Scientist: The target is a plasmid stabilization system protein from Alphaproteobacteria: MTEERFEVELTQGAEDDLETIHVYLAEHRSAEAAESLLDAFLEKIHTLERYPDRGSIPKELETLGIREFRQVLLDPYRLIYRVIGSKVFILVIADGRRDMQALLERRLLAR

The starting binder is a nanobody: DVQLQASGGGSVQAGGSLRLSCVASQNMSFSYELGWYRQVPGSQRERVALIAFNLEYIAGSVEGRFTISRDNAKNSIYLQMNNLKPEDSAVYYCRAKTFLDYWGQGTQVTVSS

Backbone model:
């Protein structure tokens, strides 16, 4: 029996998010902090390759009846993603202590 | 199952350059954690370089001298090593990691004074 494997991709927005966070940590914390973030992020990616359905539905979207997005936590960051077929698309990576309602509406729901 | 074949090692004078290659038996998506590690006998392997998605890591000891790159059409990753020093002498291993962890067989780099 072959284990099902999902291919994880980042949208351009999520790539920009990740780079912004990584640069911030390297410049304002340390090179070690930036490296640790990268390692933790990659561990989350490997989990999504196997178990993308285990992520929770963002509360901000669920109260609007929107259930097509999921999230996993990389404290303090939230990784917001959507599963389509055998692919996982990471759409937003953001500090969860921000005003997430406005951010998610702008990034996921805006035309 | 991914198999990795590393090559490009050899002997070189200090100040010289080498380019290591690692060919995978199948396509590696951008989510693969692709890296180069090195090991001197009696020591633990150390990470030299890593590439995944739009991010790269280069160890401080080789920053400005080594560059990692990938070529998806050839299922390959590379380590360009410039201005080599005797302390860079080691066996260099490539690694490809998803939820499974794959290592190449290693290639020896020897830098003489």
């Amino acid at each position: 029996m072959t284990e099902e494997r999902f291919e994880v991709e980042l949208t351009q927005g999520a790539e920009d998010d990740l780079e912004t966070i990584h640069v911030y940590l390297a410049e304002h914390r340390s090179a070690e902090a930036a490296e640790s973030l990268l390692d933790a992020f990659l561990e989350k990616i490997h989990t999504l390759e196997r178990y993308p359905d285990r992520g929770s539905i963002p509360k901000e979207l669920e109260t609007l009846g929107i259930r097509e997005f999921r999230q996993v936590l990389l404290d303090p960051y939230r990784l917001i993603y959507r599963v389509i077929g055998s692919k996982v698309f990471i759409l937003v990576i953001a500090d969860g202590r921000r005003d997430m309602q406005a951010l998610l509406e702008r990034r996921l729901l805006a035309r | 199952d991914v198999q990795l074949q590393a090559s490009g090692g050899g002997s070189v004078q200090a100040g010289g350059s080498l380019r290591l290659s690692c060919v995978a038996s199948q396509n590696m998506s951008f989510s693969y954690e692709l890296g180069w590690y090195r090991q001197v006998p009696g020591s633990q392997r150390e990470r030299v370089a890593l590439i995944a998605f739009n991010l790269e890591y280069i160890a401080g000891s080789v920053e400005g001298r080594f560059t990692i790159s990938r070529d998806n059409a050839k299922n390959s990753i590379y380590l360009q090593m410039n201005n080599l020093k005797p302390e860079d002498s080691a066996v260099y291993y490539c690694r490809a990691k998803t939820f499974l962890d794959y290592w190449g067989q290693g290639t020896q780099v020897t830098v003489s004074s």

Where does it sit?

Colleague: Against the target's helices and a neighboring strand, where hydrophobic residues such as Leu18, Leu38 and Leu42 lie among acidic ones. All structures and outcomes here are computed, not measured. Numbering runs sequentially along each chain, without an antibody scheme. Each mutant is compared with the template, the best nanobody so far.

Scientist: Glu33, in the nanobody's CDR1, touches target Leu42. What does Glu33Asp do?

Colleague: The modelled interface improves, and this becomes the template. Asp33 keeps Leu42 and adds a hydrogen bond to target His46, which the shorter side chain probably meets at a better distance.

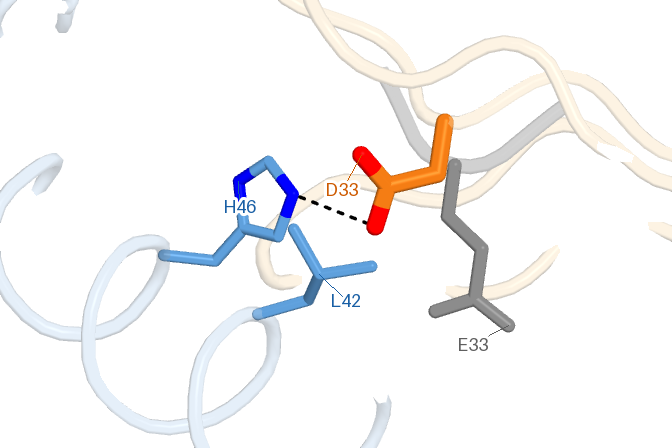
Glu33Asp near Leu42 and His46, with the old side chain gray, the new one orange and target residues blue. These views use one predicted model apiece and draw its polar contacts as dashes; some don't hold up in repeat predictions, and the text doesn't count them.

Scientist: And Phe30Arg with Tyr57Phe? Phe30 has no lasting contact, while Tyr57, in CDR2, hydrogen-bonds to target Glu19 and lies against His22 and Leu38.

Colleague: The mutant ranks higher, and both replacements carry forward. Arg30 finds no regular partner, and Phe57 keeps His22 and Leu38. The hydroxyl seems dispensable, but neither replacement can take the credit alone.

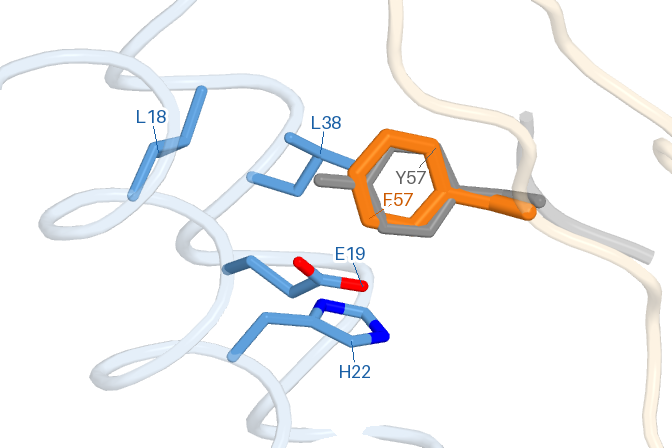
Tyr57Phe with target Leu18, Glu19, His22 and Leu38.

Scientist: Asn54, in CDR2, hydrogen-bonds to target Glu15 through both side chain and backbone. What about Asn54Phe?

Colleague: It ranks lower. Phe54 keeps the backbone bond, but its ring cannot donate a hydrogen bond to the carboxylate, which likely explains the drop.

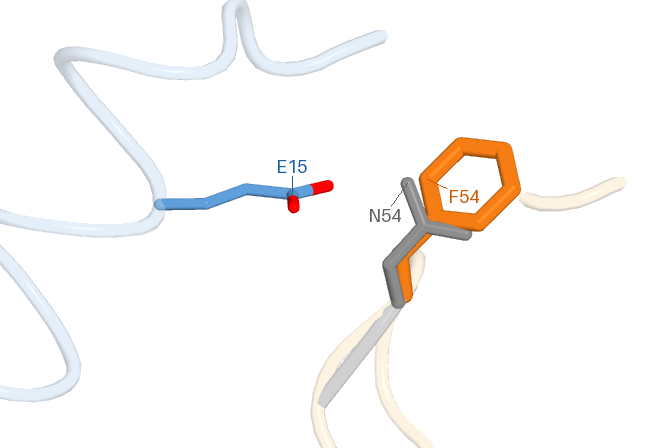
Asn54Phe beside target Glu15.

Scientist: Its neighbor Phe53 rests on target Leu10 and Ile45. How does Phe53Ala fare?

Colleague: The modelled interface deteriorates sharply, and the nanobody can no longer be placed reliably. A methyl group presumably cannot cover that hydrophobic patch.

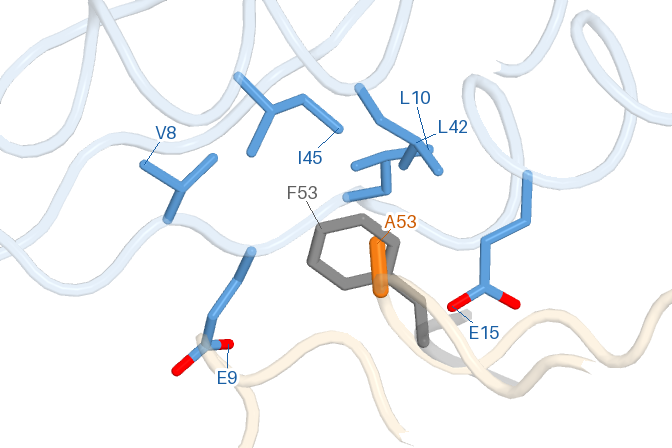
Phe53Ala with target Val8, Leu10, Leu42 and Ile45.

Scientist: Back at the nanobody's contact with target Glu15, what does Asn54Ile give?

Colleague: A far lower rank. Ile54 still touches Glu15 but makes neither hydrogen bond. Losing the backbone bond too may be why it fares worse than phenylalanine.

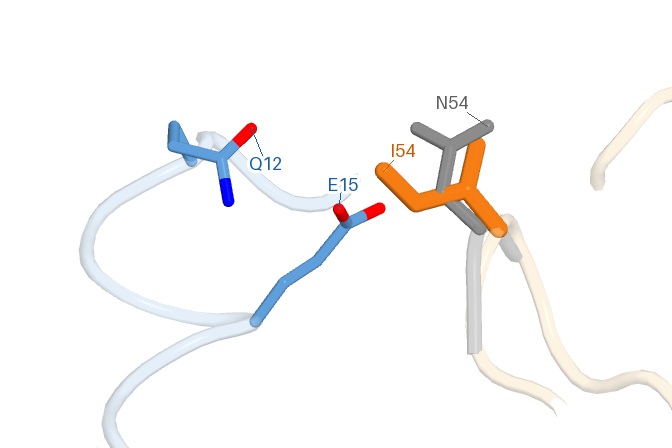
Asn54Ile near target Gln12 and Glu15.

Scientist: In CDR3, Phe99 contacts target Arg50, and its backbone hydrogen-bonds to Glu49. And Phe99Met?

Colleague: The rank is essentially unchanged, so the template keeps Phe99. Methionine preserves both interactions and also leans on Glu49, suggesting that a ring is optional here.

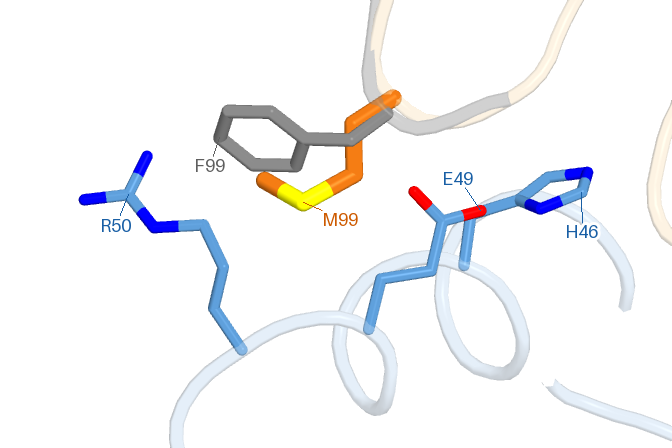
Phe99Met with target His46, Glu49 and Arg50.

Scientist: What happens with Phe57Asp, where the ring meets target His22 and Leu38?

Colleague: That mutant ranks much lower, with no dependable binding geometry. Aspartate removes the ring and brings negative charge toward an acidic surface, and both probably hurt.

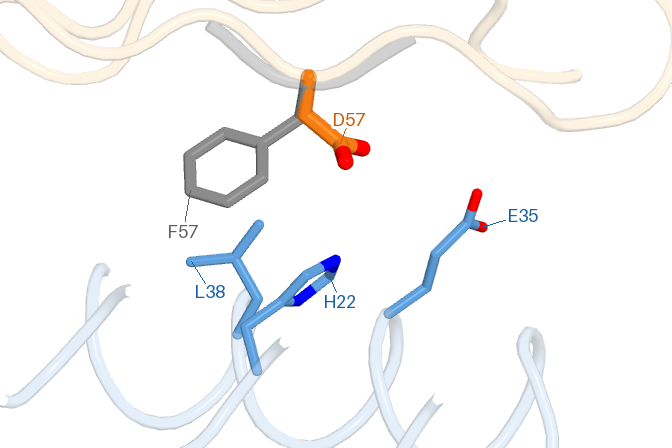
Phe57Asp, overlaid on the earlier pose, with target His22, Glu35 and Leu38.

Scientist: Ser31, in CDR1, only grazes target Glu7, Val8, His46 and Glu49. What about Ser31Trp?

Colleague: The modelled interface improves, giving a new template. Trp31 itself makes no persistent contact, but the nanobody's Arg30 gains a salt bridge to Glu7 and its Tyr32 reaches target Ile45, while Phe99 loses its backbone bond. Tryptophan may act indirectly, by repositioning the loop.

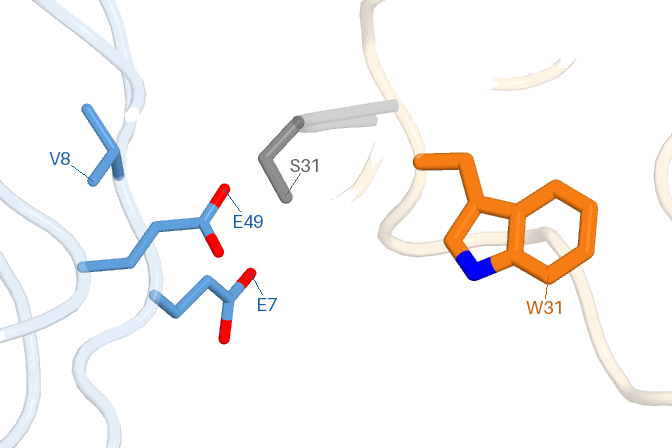
Ser31Trp near target Glu7, Val8 and Glu49.

Scientist: Leu55, in CDR2, nestles against target Glu15, Leu18 and Glu19. How does Leu55His do?

Colleague: It ranks far lower, and its placement becomes uncertain. A flat, polar ring is probably a poor substitute for leucine against Leu18, despite the acids nearby.

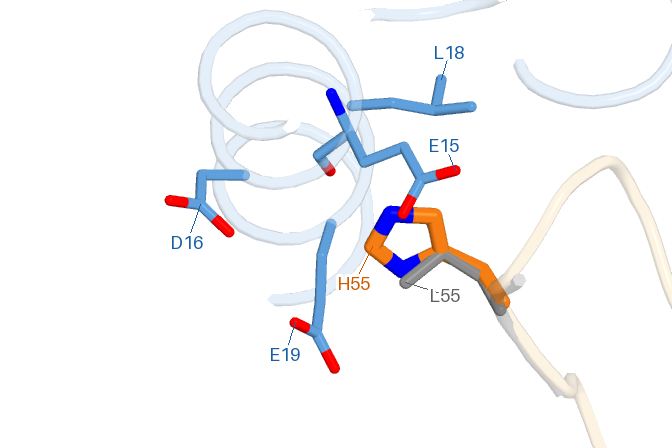
Leu55His, overlaid on the earlier pose, with target Glu15, Leu18 and Glu19.

Scientist: Thr98, in CDR3, just brushes target His46 and Glu49. And Thr98Gly?

Colleague: The modelled interface deteriorates greatly. Gly98's own contacts are similarly faint, but the nanobody's Leu50 loses target Leu38, and Phe53 loses Val8 and Glu9, though Phe99 regains its backbone bond. Local contacts don't explain this; perhaps glycine loosens the loop.

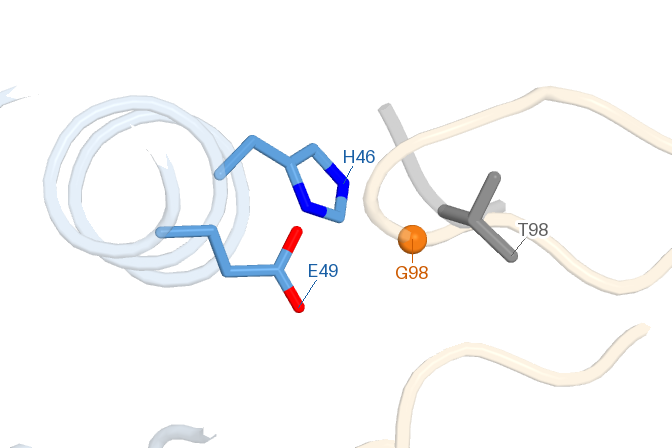
Thr98Gly beside target His46 and Glu49.

Scientist: In this template, Phe53 spans target Val8, Glu9, Leu10 and Ile45. What does Phe53Gly do?

Colleague: The rank falls steeply, and no convincing arrangement emerges. As with alanine, the likely cause is losing a ring that bridges the target's strand and helix.

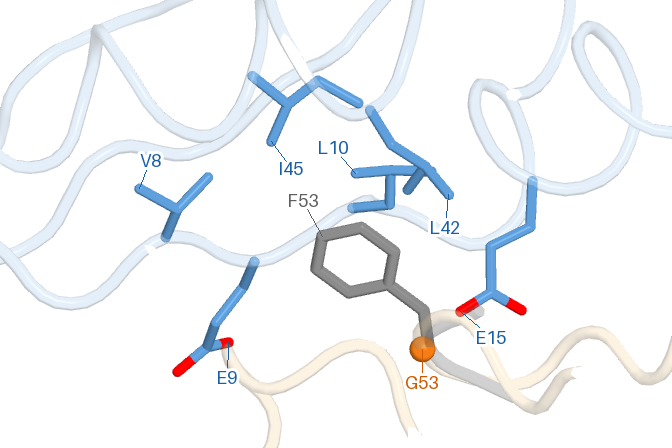
Phe53Gly, overlaid on the earlier pose, with target Val8, Glu9, Leu10 and Ile45.

Scientist: What about Ala52Tyr with Thr98Gly? Ala52, in CDR2, sits against target Leu42, and Thr98 skims His46 and Glu49.

Colleague: The pair ranks far lower and has no trustworthy placement. Tyrosine may crowd Leu42, but Thr98Gly is already costly alone, so the tyrosine's share is unclear.

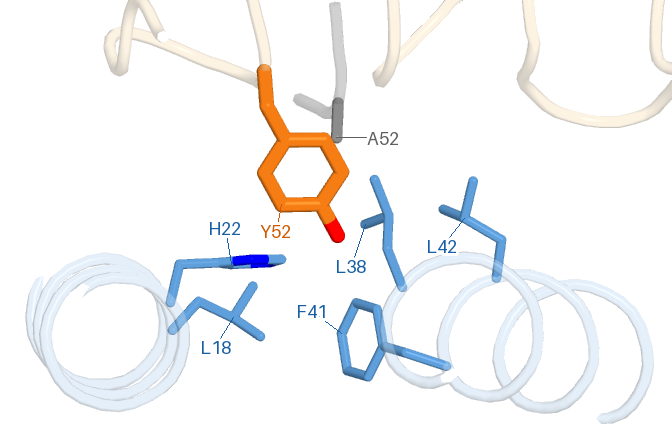
Ala52Tyr with target Leu38, Phe41 and Leu42.

Scientist: Tyr32, in CDR1, touches target Ile45 and hydrogen-bonds to His46 and Glu49, which Thr98 brushes. How does Tyr32Glu with Thr98Asn fare?

Colleague: The modelled interface deteriorates badly. Glu32 only grazes target Val8 and His46, Asn98 stays marginal, and the nanobody's Lys97 loses His46. Swapping tyrosine for an acid near Glu49 is a plausible cause, though Asn98 may contribute.

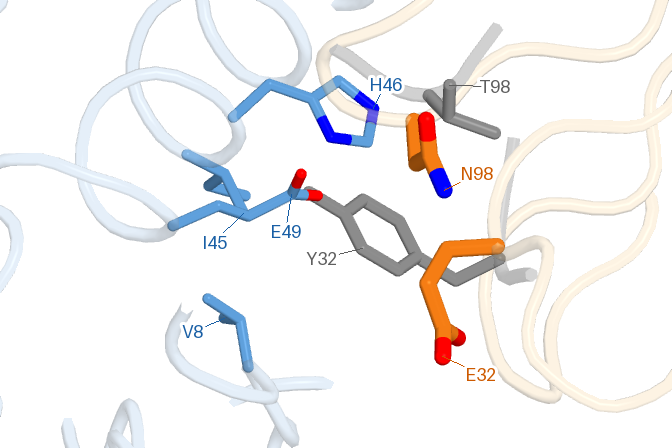
Tyr32Glu and Thr98Asn with target Val8, Ile45, His46 and Glu49.

Scientist: And Asp33Asn, at the nanobody's hydrogen bond to target His46?

Colleague: This one ranks lower. Asn33 touches target Leu42 instead, and the nanobody's Tyr32 also loses His46. Since glutamate and asparagine both miss that bond, length and charge each seem to matter.

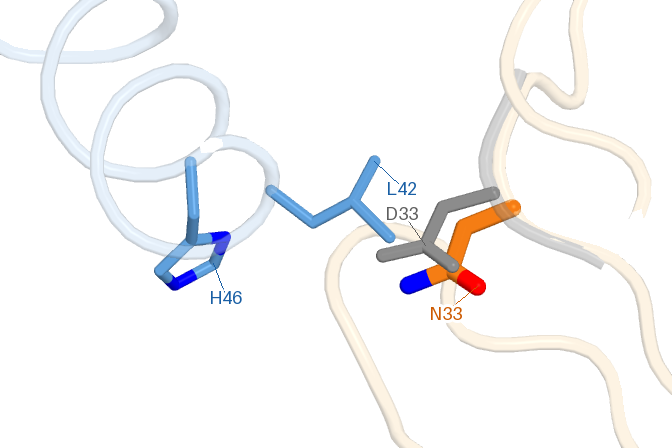
Asp33Asn beside target Leu42 and His46.

Scientist: What of Tyr32Arg with Phe99Pro? Tyr32 holds target Ile45, His46 and Glu49, and Phe99 lies along Arg5 and Arg50.

Colleague: Together they rank much lower. Arg32 hardly reaches the target, Pro99 contacts Arg5 and His46, and the nanobody's Arg30 loses its salt bridge. Neither charge appears to replace tyrosine, although proline could also distort CDR3.

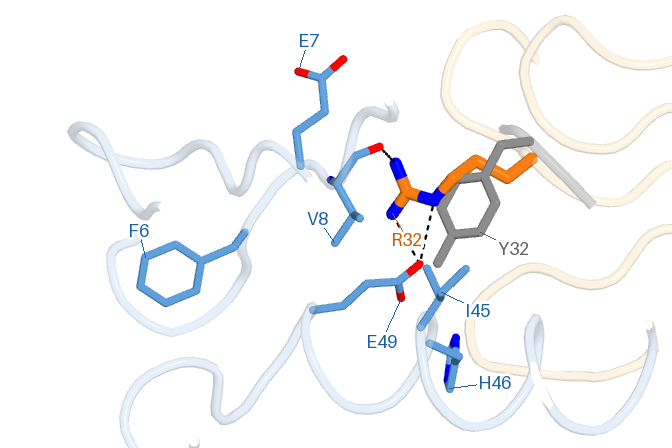
Tyr32Arg with target Glu7, Val8, Ile45, His46 and Glu49.

Scientist: Leu50, in CDR2, meets target Leu38. What does Leu50Phe give?

Colleague: The modelled interface deteriorates. Phe50 keeps Leu38, but the nanobody's Tyr32 loses its hydrogen bond to target His46, and Asp33 fits less closely there. The extra bulk may nudge the nanobody out of position.

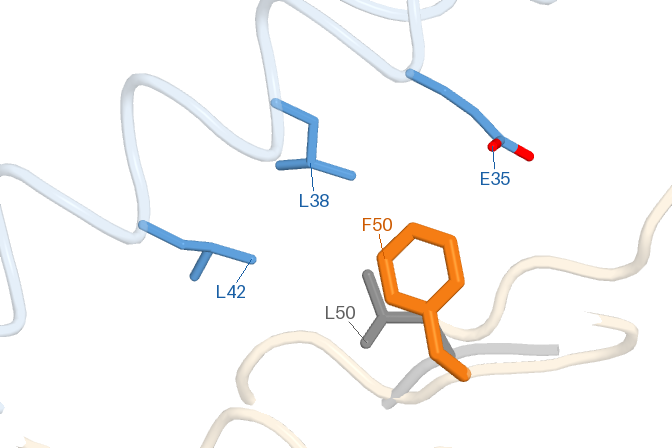
Leu50Phe with target Glu35, Leu38 and Leu42.

Scientist: Arg30, in CDR1, now forms a salt bridge with target Glu7. How about Arg30Leu?

Colleague: It ranks far lower. Leu30 finds no stable partner, suggesting that this template depends on a long, positive side chain to reach Glu7.

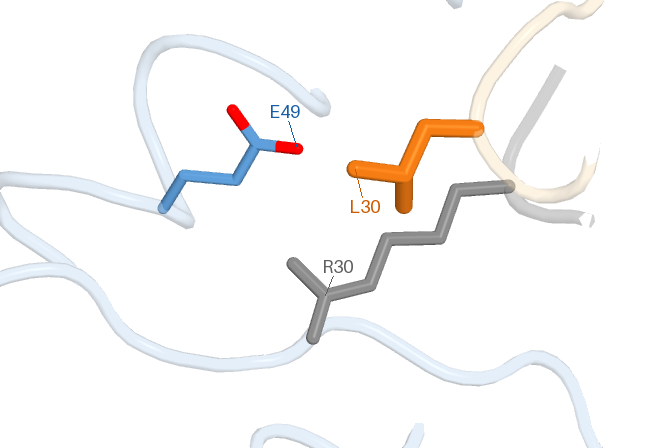
Arg30Leu near target Glu49, with the old binder overlaid on the new pose.

Scientist: In CDR3, Lys97 touches target His46, and Phe99 touches Arg5 and Arg50. What happens with Lys97Gln and Phe99Ser?

Colleague: The modelled interface deteriorates severely. Gln97 keeps His46, and Ser99 hydrogen-bonds to Arg5 and Glu49. However, the nanobody's Arg30 loses its salt bridge, and Tyr32 and Asp33 lose their bonds to His46. Lost charge or lost bulk could be responsible.

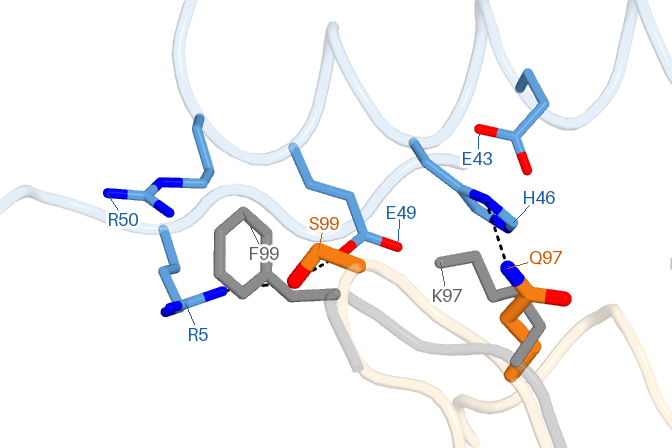
Lys97Gln and Phe99Ser with target Arg5, His46, Glu49 and Arg50.

Scientist: Which design comes out best overall?

Colleague: The one carrying Phe30Arg, Ser31Trp, Glu33Asp and Tyr57Phe. It ranks far higher than the start, and its interface is predicted with confidence: DVQLQASGGGSVQAGGSLRLSCVASQNMSRWYDLGWYRQVPGSQRERVALIAFNLEFIAGSVEGRFTISRDNAKNSIYLQMNNLKPEDSAVYYCRAKTFLDYWGQGTQVTVSS

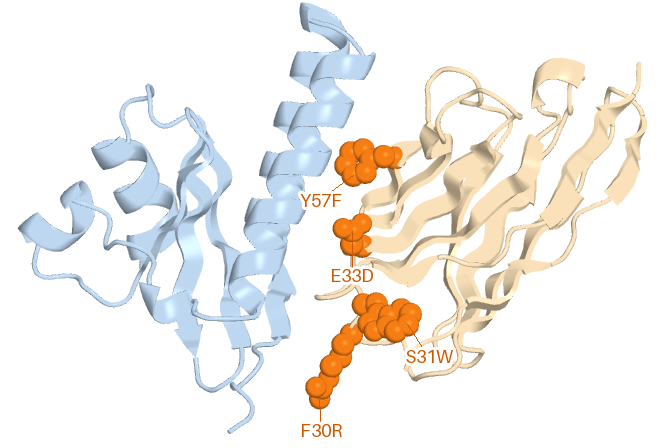
The final complex, with the target pale blue, the binder pale orange and the changed side chains as orange spheres.

Scientist: So what does this target want from a binder?

Colleague: The predictions favor a closely fitted hydrophobic CDR2: Phe53 over target Leu10 and Ile45, Leu55 against Leu18, Phe57 against His22 and Leu38, Leu50 on Leu38, and probably a small residue at 52.

Around that, they favor precise polar partners: Arg30 for target Glu7, Asn54 for Glu15, Asp33 for His46, and probably Tyr32 for His46 and Glu49. The nanobody's framework Arg47 forms salt bridges with target Glu35 and Asp39, though no mutant tests it. Trp31 and Thr98 seem to help indirectly, and position 99 accepts phenylalanine or methionine.

The predictions argue against shrinking Phe53, enlarging Leu50, putting histidine at 55, aspartate at 57 or glycine at 98, and trading the polar partners at 30 and 54 for hydrophobic ones.